How does a small helical protein grip a surface that mixes greasy side chains, charges and exposed backbone? That is the problem posed by large ribosomal subunit protein bL21 from an Elusimicrobiota bacterium. Its strands present I5, L40 and W41 alongside the polar S7, Q12 and E14, and a loop runs from P49 to P55. Every structure and outcome here comes from modelling, with no experimental test.

Target sequence: MPKAIISFGSYQYEVSPDGTIDVPRLKHESGEEFDHDKVLWVSVGGDAPAVIGKPYVSGAKVRFRVLEHHRGEKIRVFKKRSKKAWKKTKGFRADLTKLQVQEITAG

Starting binder: DEEYVKELIERIEELIDEINEALKKGDTKRAKELAREIIELAKEAKEALEEEGEDDDEYKYVLERVTLMKIVLLELEENQ

Computed backbone of the complex, before any changes:
Amino acid sequence: MPKAIISFGSYQYEVSPDGTIDVPRLKHESGEEFDHDKVLWVSVGGDAPAVIGKPYVSGAKVRFRVLEHHRGEKIRVFKKRSKKAWKKTKGFRADLTKLQVQEITAG
Amino acid sequence: DEEYVKELIERIEELIDEINEALKKGDTKRAKELAREIIELAKEAKEALEEEGEDDDEYKYVLERVTLMKIVLLELEENQ
């Protein structure tokens, strides 16, 4: 029932127990755990109210475990400002790290 | 303009304080109204920032508020 929204790099992710997310490649080794404290919103479920941060909820964190490093699916990259970039458009696969949610702590 | 965007962001911050207070009281109707207002203000700020061709920190903040408030609305509607 607990869940949170975090800010990780340039993206926001919804996380829940036993869930996974893919983030841009990290330096952590597979099997390593770390805490992430940039939590925008957290809900522990039940009758407890959710809390919205300004921008982060004080005391909240998400514990992740690194599962693997991998390359994402091939995507086509567009440049907003140059049509000549399309002549050189090719498949791109991001270097990613898969994280497993271990624990969500509300503040 | 730059001052207008700052005013919109300040208003968004005020409404977040109000939505947290409404959530503490269990006032779901008010929390939903506040979330919708935040989304409207954040979309307006986003459009203004896009016209100026600016500014990674404010743009990221505003996008995060739009995304976050939409999720909050879904959560509140499911709990009615």

The binder meets the target with helices 1 and 3. Each candidate is made from, and compared with, the best design so far, called the parent sequence. Substitution positions always refer to the binder.

## Position 16

In helix 1, I16 rests against target I52 and K54. What does I to V at position 16 do?

Predicted affinity increases, and this candidate becomes the parent sequence. Valine touches the same two residues with one carbon fewer. It may fit more comfortably, but the contacts do not explain the gain.

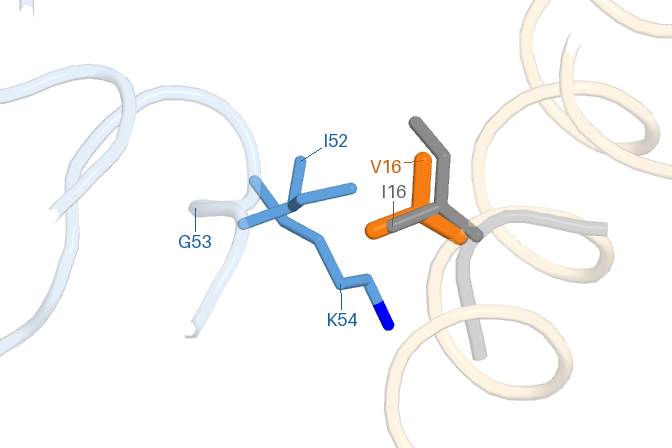
I to V at position 16 near target I52 and K54, with the old side chain gray, the new one orange and target residues blue. Throughout, dashed lines are the polar contacts of just the one model drawn; some don't hold up in repeat predictions, and the text doesn't count them.

## Positions 20 and 60

Binder N20 lies against target I52 and hydrogen-bonds to its backbone, while binder K60 bonds to the backbone of target G9. How does N to F at position 20 fare with K to Q at position 60?

The candidate ranks far lower, and the model cannot place it reliably on the target. Phenylalanine's side chain cannot hydrogen-bond as asparagine's does, a plausible cause, though either substitution could be responsible.

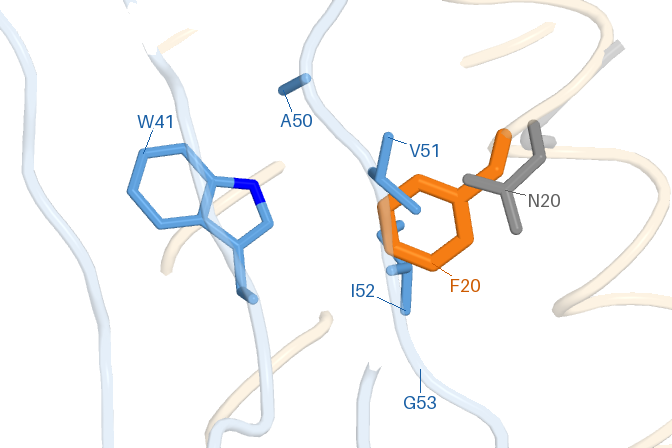
N to F at position 20, overlaid on the earlier pose, near target W41 and I52.

## Positions 49 and 68

L49 in helix 2 has no lasting target contact, while L68 in helix 3 nestles against target I5, L40 and W41. What follows from L to F at position 49 and L to P at position 68?

Predicted binding is reduced. Binder F49 stays out of the interface, and P68 keeps only target W41. Proline probably covers this hydrophobic patch poorly and may also strain the helix.

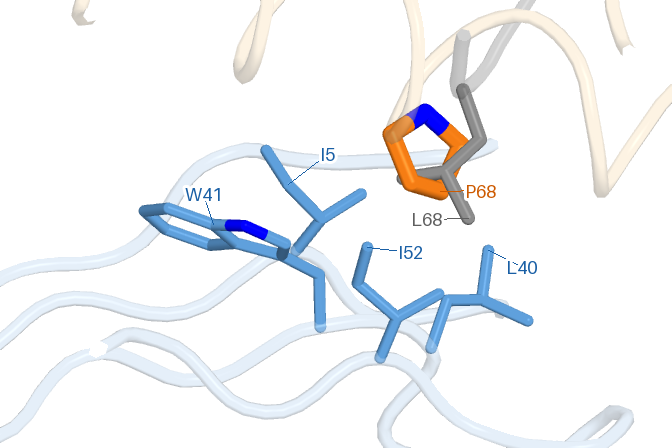
L to P at position 68, with target I5, L40 and W41.

## Positions 65 and 68

Binder R65 hydrogen-bonds to the backbone of target G53 and P55, and L68 covers the hydrophobic patch. What about R to Y at position 65 with L to I at position 68?

The pair is computed to be unfavorable. Isoleucine keeps all of leucine's partners, while tyrosine leans on target P55 without either backbone bond. Those missing bonds are a likely cost, although isoleucine's different shape may matter too.

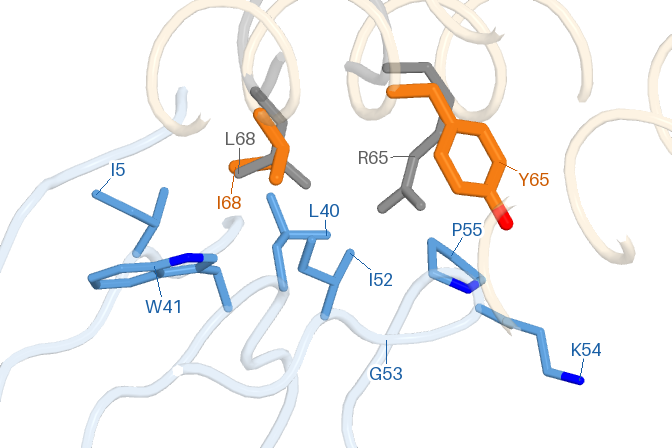
R to Y at position 65 and L to I at position 68, with target L40, W41, G53 and P55.

## Positions 19 and 74

Binder I19 touches target I52, and binder L74 has no regular partner. What is the effect of I to Q at position 19 and L to R at position 74?

Together they are predicted to boost binding, and both enter the parent sequence. Binder R74 forms a salt bridge with target E14, while Q19 still touches target I52, now joined by binder L23. The new charge pair is an appealing explanation, but neither substitution is tried alone.

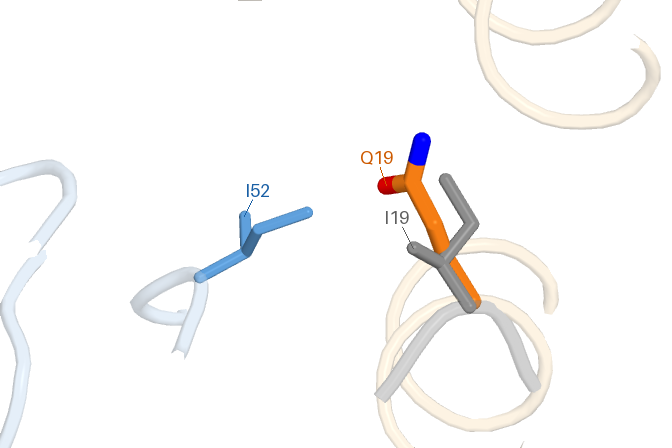
I to Q at position 19, beside target I52.

## Positions 13 and 68

Binder E13 lies against target K54, and L68 now contacts target I5 and L40. What happens with E to K at position 13 and L to H at position 68?

Predicted affinity decreases sharply. Binder K13 only grazes target K54. Histidine bonds to the backbone of target L40 but leaves I5, and binder M69 loses target I52. A polar ring may be a poor substitute for leucine on this greasy surface.

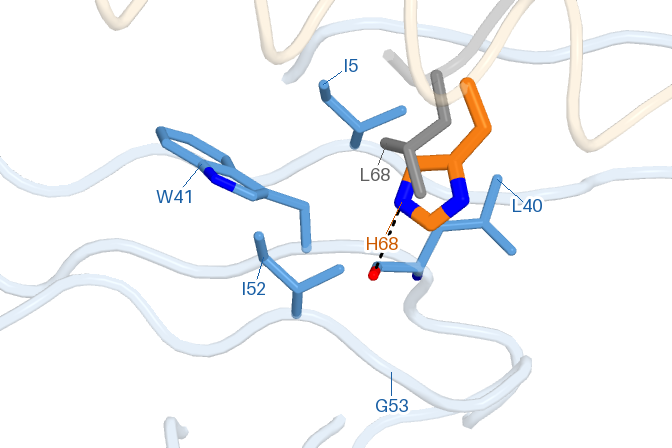
L to H at position 68, with target I5, L40 and W41.

## Positions 68 and 75

Binder E75 forms a salt bridge with target K3 and touches W41, but sits near the like-charged target E14. With L68 still on I5 and L40, how do L to A at position 68 and E to N at position 75 compare?

This candidate ranks much lower. Asparagine hydrogen-bonds to target K3 and E14 and stays on W41, while alanine reaches only L40. Lost hydrophobic bulk or the lost salt bridge could outweigh any relief from repulsion.

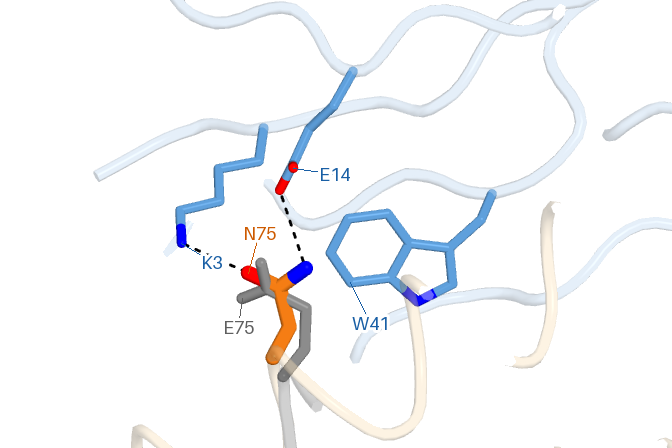
E to N at position 75, with target K3, E14 and W41.

## Positions 24 and 75

Binder K24 just brushes target P49, and E75 sits among target K3, E14 and W41. What comes of K to M at position 24 and E to A at position 75?

Predicted binding is greatly reduced. Methionine remains as peripheral as lysine, and alanine holds no stable contact. Removing the acid is apparently not enough if nothing is left to cover target W41.

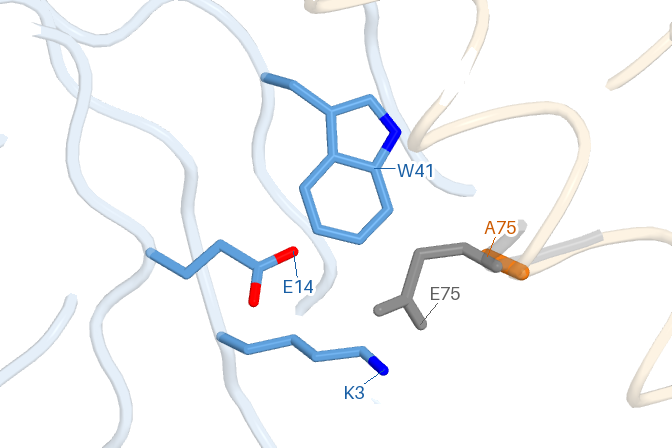
E to A at position 75, with target K3, E14 and W41.

## Positions 13 and 75

Binder E13 touches target K54, and E75 still pairs with target K3 beside W41 and E14. How does E to K at position 13 do with E to I at position 75?

Predicted affinity increases, and the parent sequence takes both substitutions. Isoleucine lies against target W41, binder K13 stays on target K54, and binder Y61 gains a bond to that lysine's backbone. Covering W41 without repelling E14 plausibly repays the lost salt bridge, though K13 may contribute.

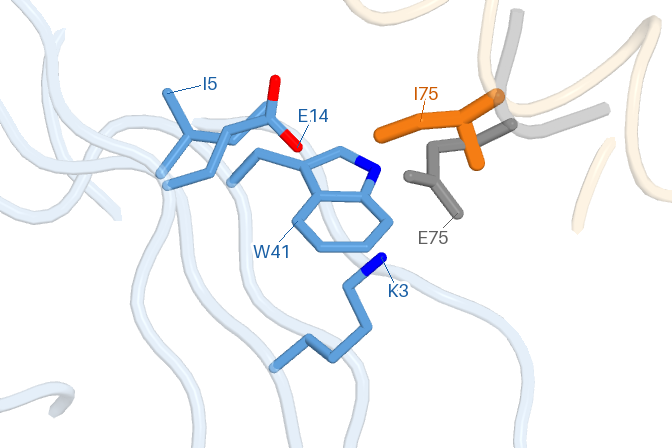
E to I at position 75, with target K3, E14 and W41.

## Positions 65 and 68 again

Binder R65 bonds to the target loop's backbone, and L68 rests on target I5 and L40. What do R to M at position 65 and L to H at position 68 bring?

The combination is computed to be strongly unfavorable. Methionine touches target P55 but makes neither hydrogen bond. Histidine again bonds to target L40 and leaves I5, and binder E64 loses target Q12. Both the loop and the strands seem less well held.

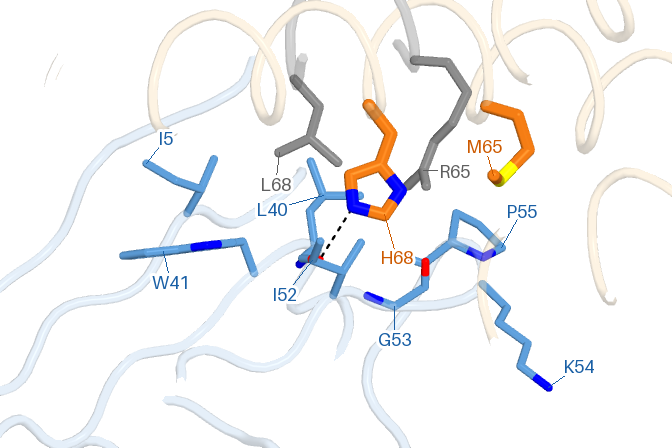
R to M at position 65 and L to H at position 68, with target I5, L40, G53 and P55.

## Positions 64 and 67

Binder E64 hydrogen-bonds to target S7 and Q12 and touches L40, while binder T67 rests on Q12. What results from E to I at position 64 and T to Q at position 67?

The candidate ranks far below the parent sequence. Isoleucine keeps only target L40, and glutamine scarcely reaches Q12. A hydrocarbon side chain probably leaves these polar target groups short of partners.

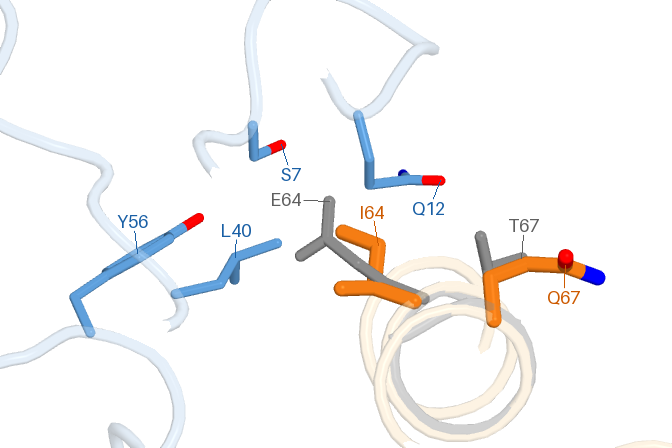
E to I at position 64 and T to Q at position 67, with target S7, Q12 and L40.

## Positions 23 and 68

Binder L23 contacts target I52, and L68 contacts target I5 and L40. How do L to V at position 23 and L to H at position 68 perform?

They are predicted to diminish binding greatly. Valine touches target A50 instead of I52, histidine trades target I5 for the L40 backbone bond, and binder R65 loses both loop bonds. The disturbance appears to spread beyond the substituted positions.

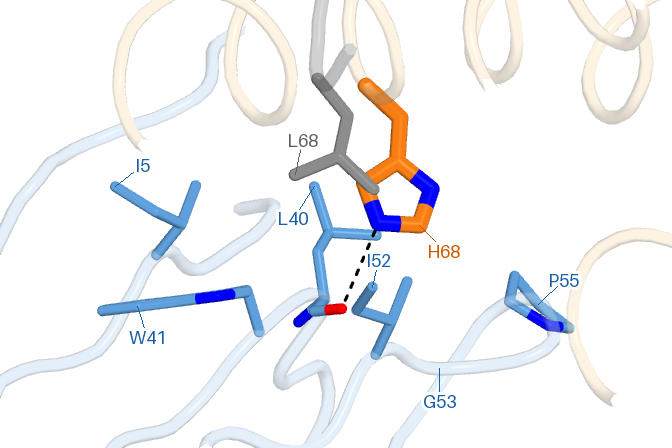
L to H at position 68, with target I5, L40, G53 and P55.

## Position 67

Binder T67 sits against target Q12. What does T to Q at position 67 do alone?

Predicted binding is essentially unchanged, and the parent sequence keeps threonine. Glutamine touches the same target residue. This tolerance suggests that the earlier loss with positions 64 and 67 came mainly from replacing E64.

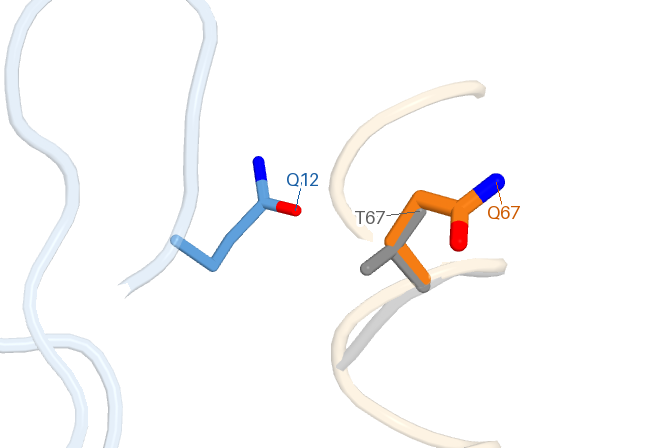
T to Q at position 67, beside target Q12.

## Positions 65 and 74

Binder R65 bonds to the backbone of target G53 and P55, and R74 pairs with target E14. What about R to Y at position 65 and R to K at position 74?

Predicted affinity decreases steeply. Tyrosine lies on target K54 and P55, bonding to the K54 backbone, and binder E64 shifts from target Q12 toward Y56. Lysine loses the salt bridge despite its charge, so arginine's reach and geometry may matter at both positions.

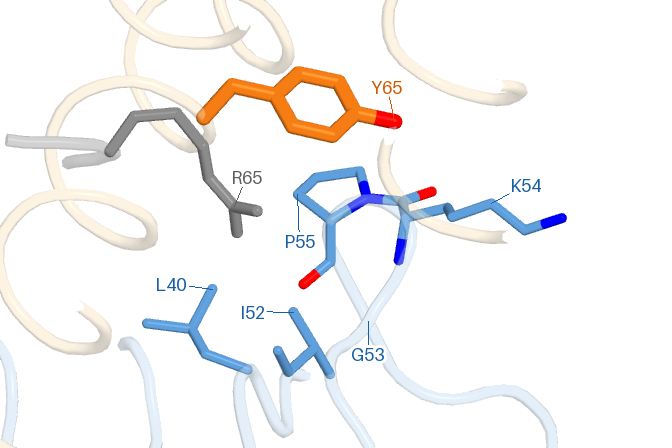
R to Y at position 65, with target G53, K54 and P55.

## Positions 64 and 68

Binder E64 bonds to target S7 and Q12, and L68 covers target I5 and L40. Where do E to I at position 64 and L to H at position 68 leave the design?

It ranks much lower. Isoleucine touches target Q12 and L40 without hydrogen bonds. Histidine contacts target I5, L40 and W41 this time, so losing I5 cannot explain every setback involving it. Its polarity or shape may be the broader problem, here combined with the missing glutamate.

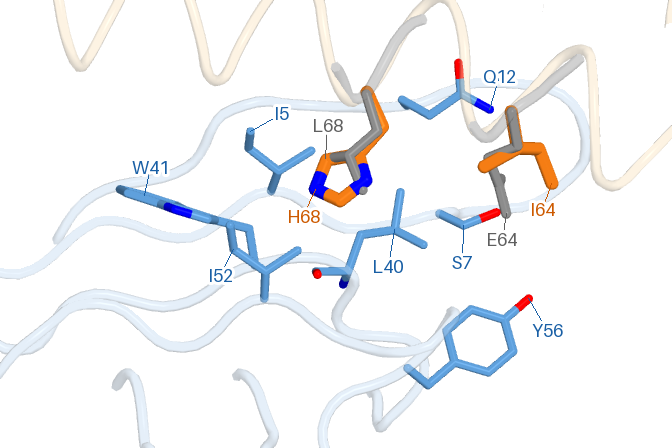
E to I at position 64 and L to H at position 68, with target I5, S7, Q12 and L40.

## Positions 23 and 71

Binder L23 touches target I52, and binder I71 lies on target I5 and E14. What follows from L to V at position 23 and I to N at position 71?

Predicted binding is reduced. Valine again meets target A50 instead, asparagine only skims target I5 and Q12, and binder M69 loses target I52. Thinner hydrophobic cover is the likely reason.

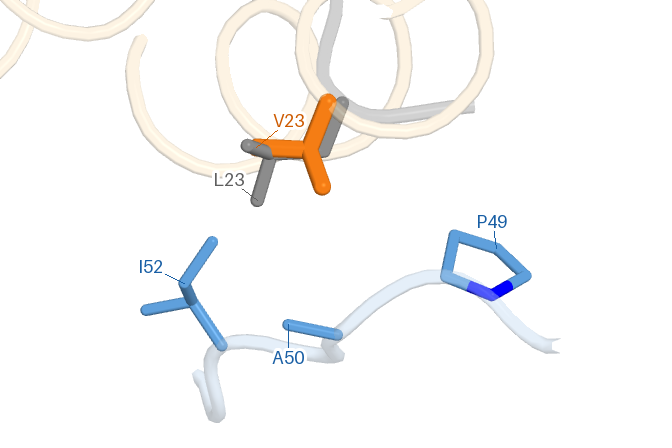
L to V at position 23, with target P49, A50 and I52.

## Positions 17 and 65

Binder D17 forms a salt bridge with target K54, and R65 bonds to the backbone on either side of that lysine. What happens with D to Y at position 17 and R to G at position 65?

The pair is computed to be highly unfavorable, and no reliable bound arrangement emerges. Both substitutions remove groups that hold the target loop, and glycine may loosen helix 3, but their shares cannot be separated.

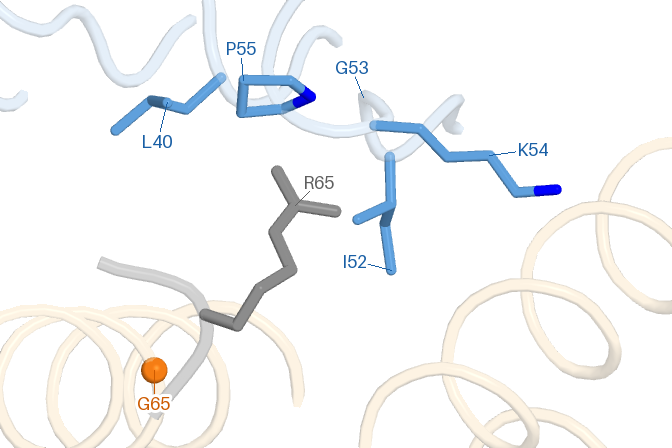
R to G at position 65, with target G53, K54 and P55.

## What the predictions favor

The best design carries E to K at position 13, I to V at position 16, I to Q at position 19, L to R at position 74 and E to I at position 75. It ranks far higher than the start, with a confidently modelled interface.

Final binder: DEEYVKELIERIKELVDEQNEALKKGDTKRAKELAREIIELAKEAKEALEEEGEDDDEYKYVLERVTLMKIVLRILEENQ

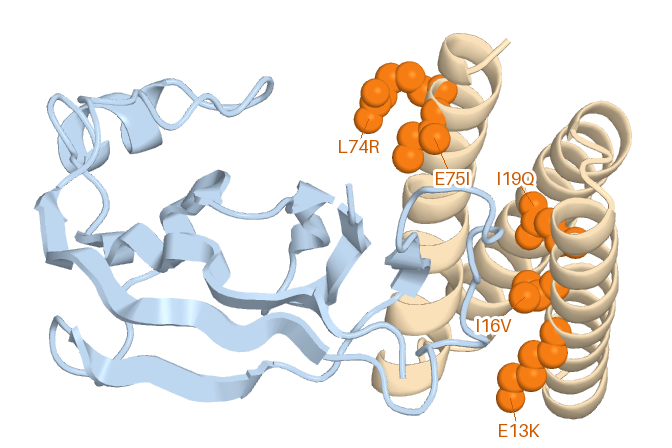
The final complex, with the target pale blue, the binder pale orange and side chains that differ from the start as orange spheres.

On the target's strands, the predictions favor hydrophobic side chains from binder L68, I71 and I75 over target I5, L40 and W41. Around them, binder E64 supplies hydrogen bonds to target S7 and Q12, and R74 supplies a positive charge for target E14. Position 67 accepts threonine or glutamine.

Along the target's loop, they favor binder V16, L23 and M69 against I52, N20 and R65 bonding to exposed backbone, and D17 pairing with K54.

Most of these preferences are inferred from paired substitutions. With that caution, the predictions argue against histidine, proline or alanine at position 68, against shrinking positions 23, 71 or 75, and against giving up the polar anchors at positions 20, 64 and 65.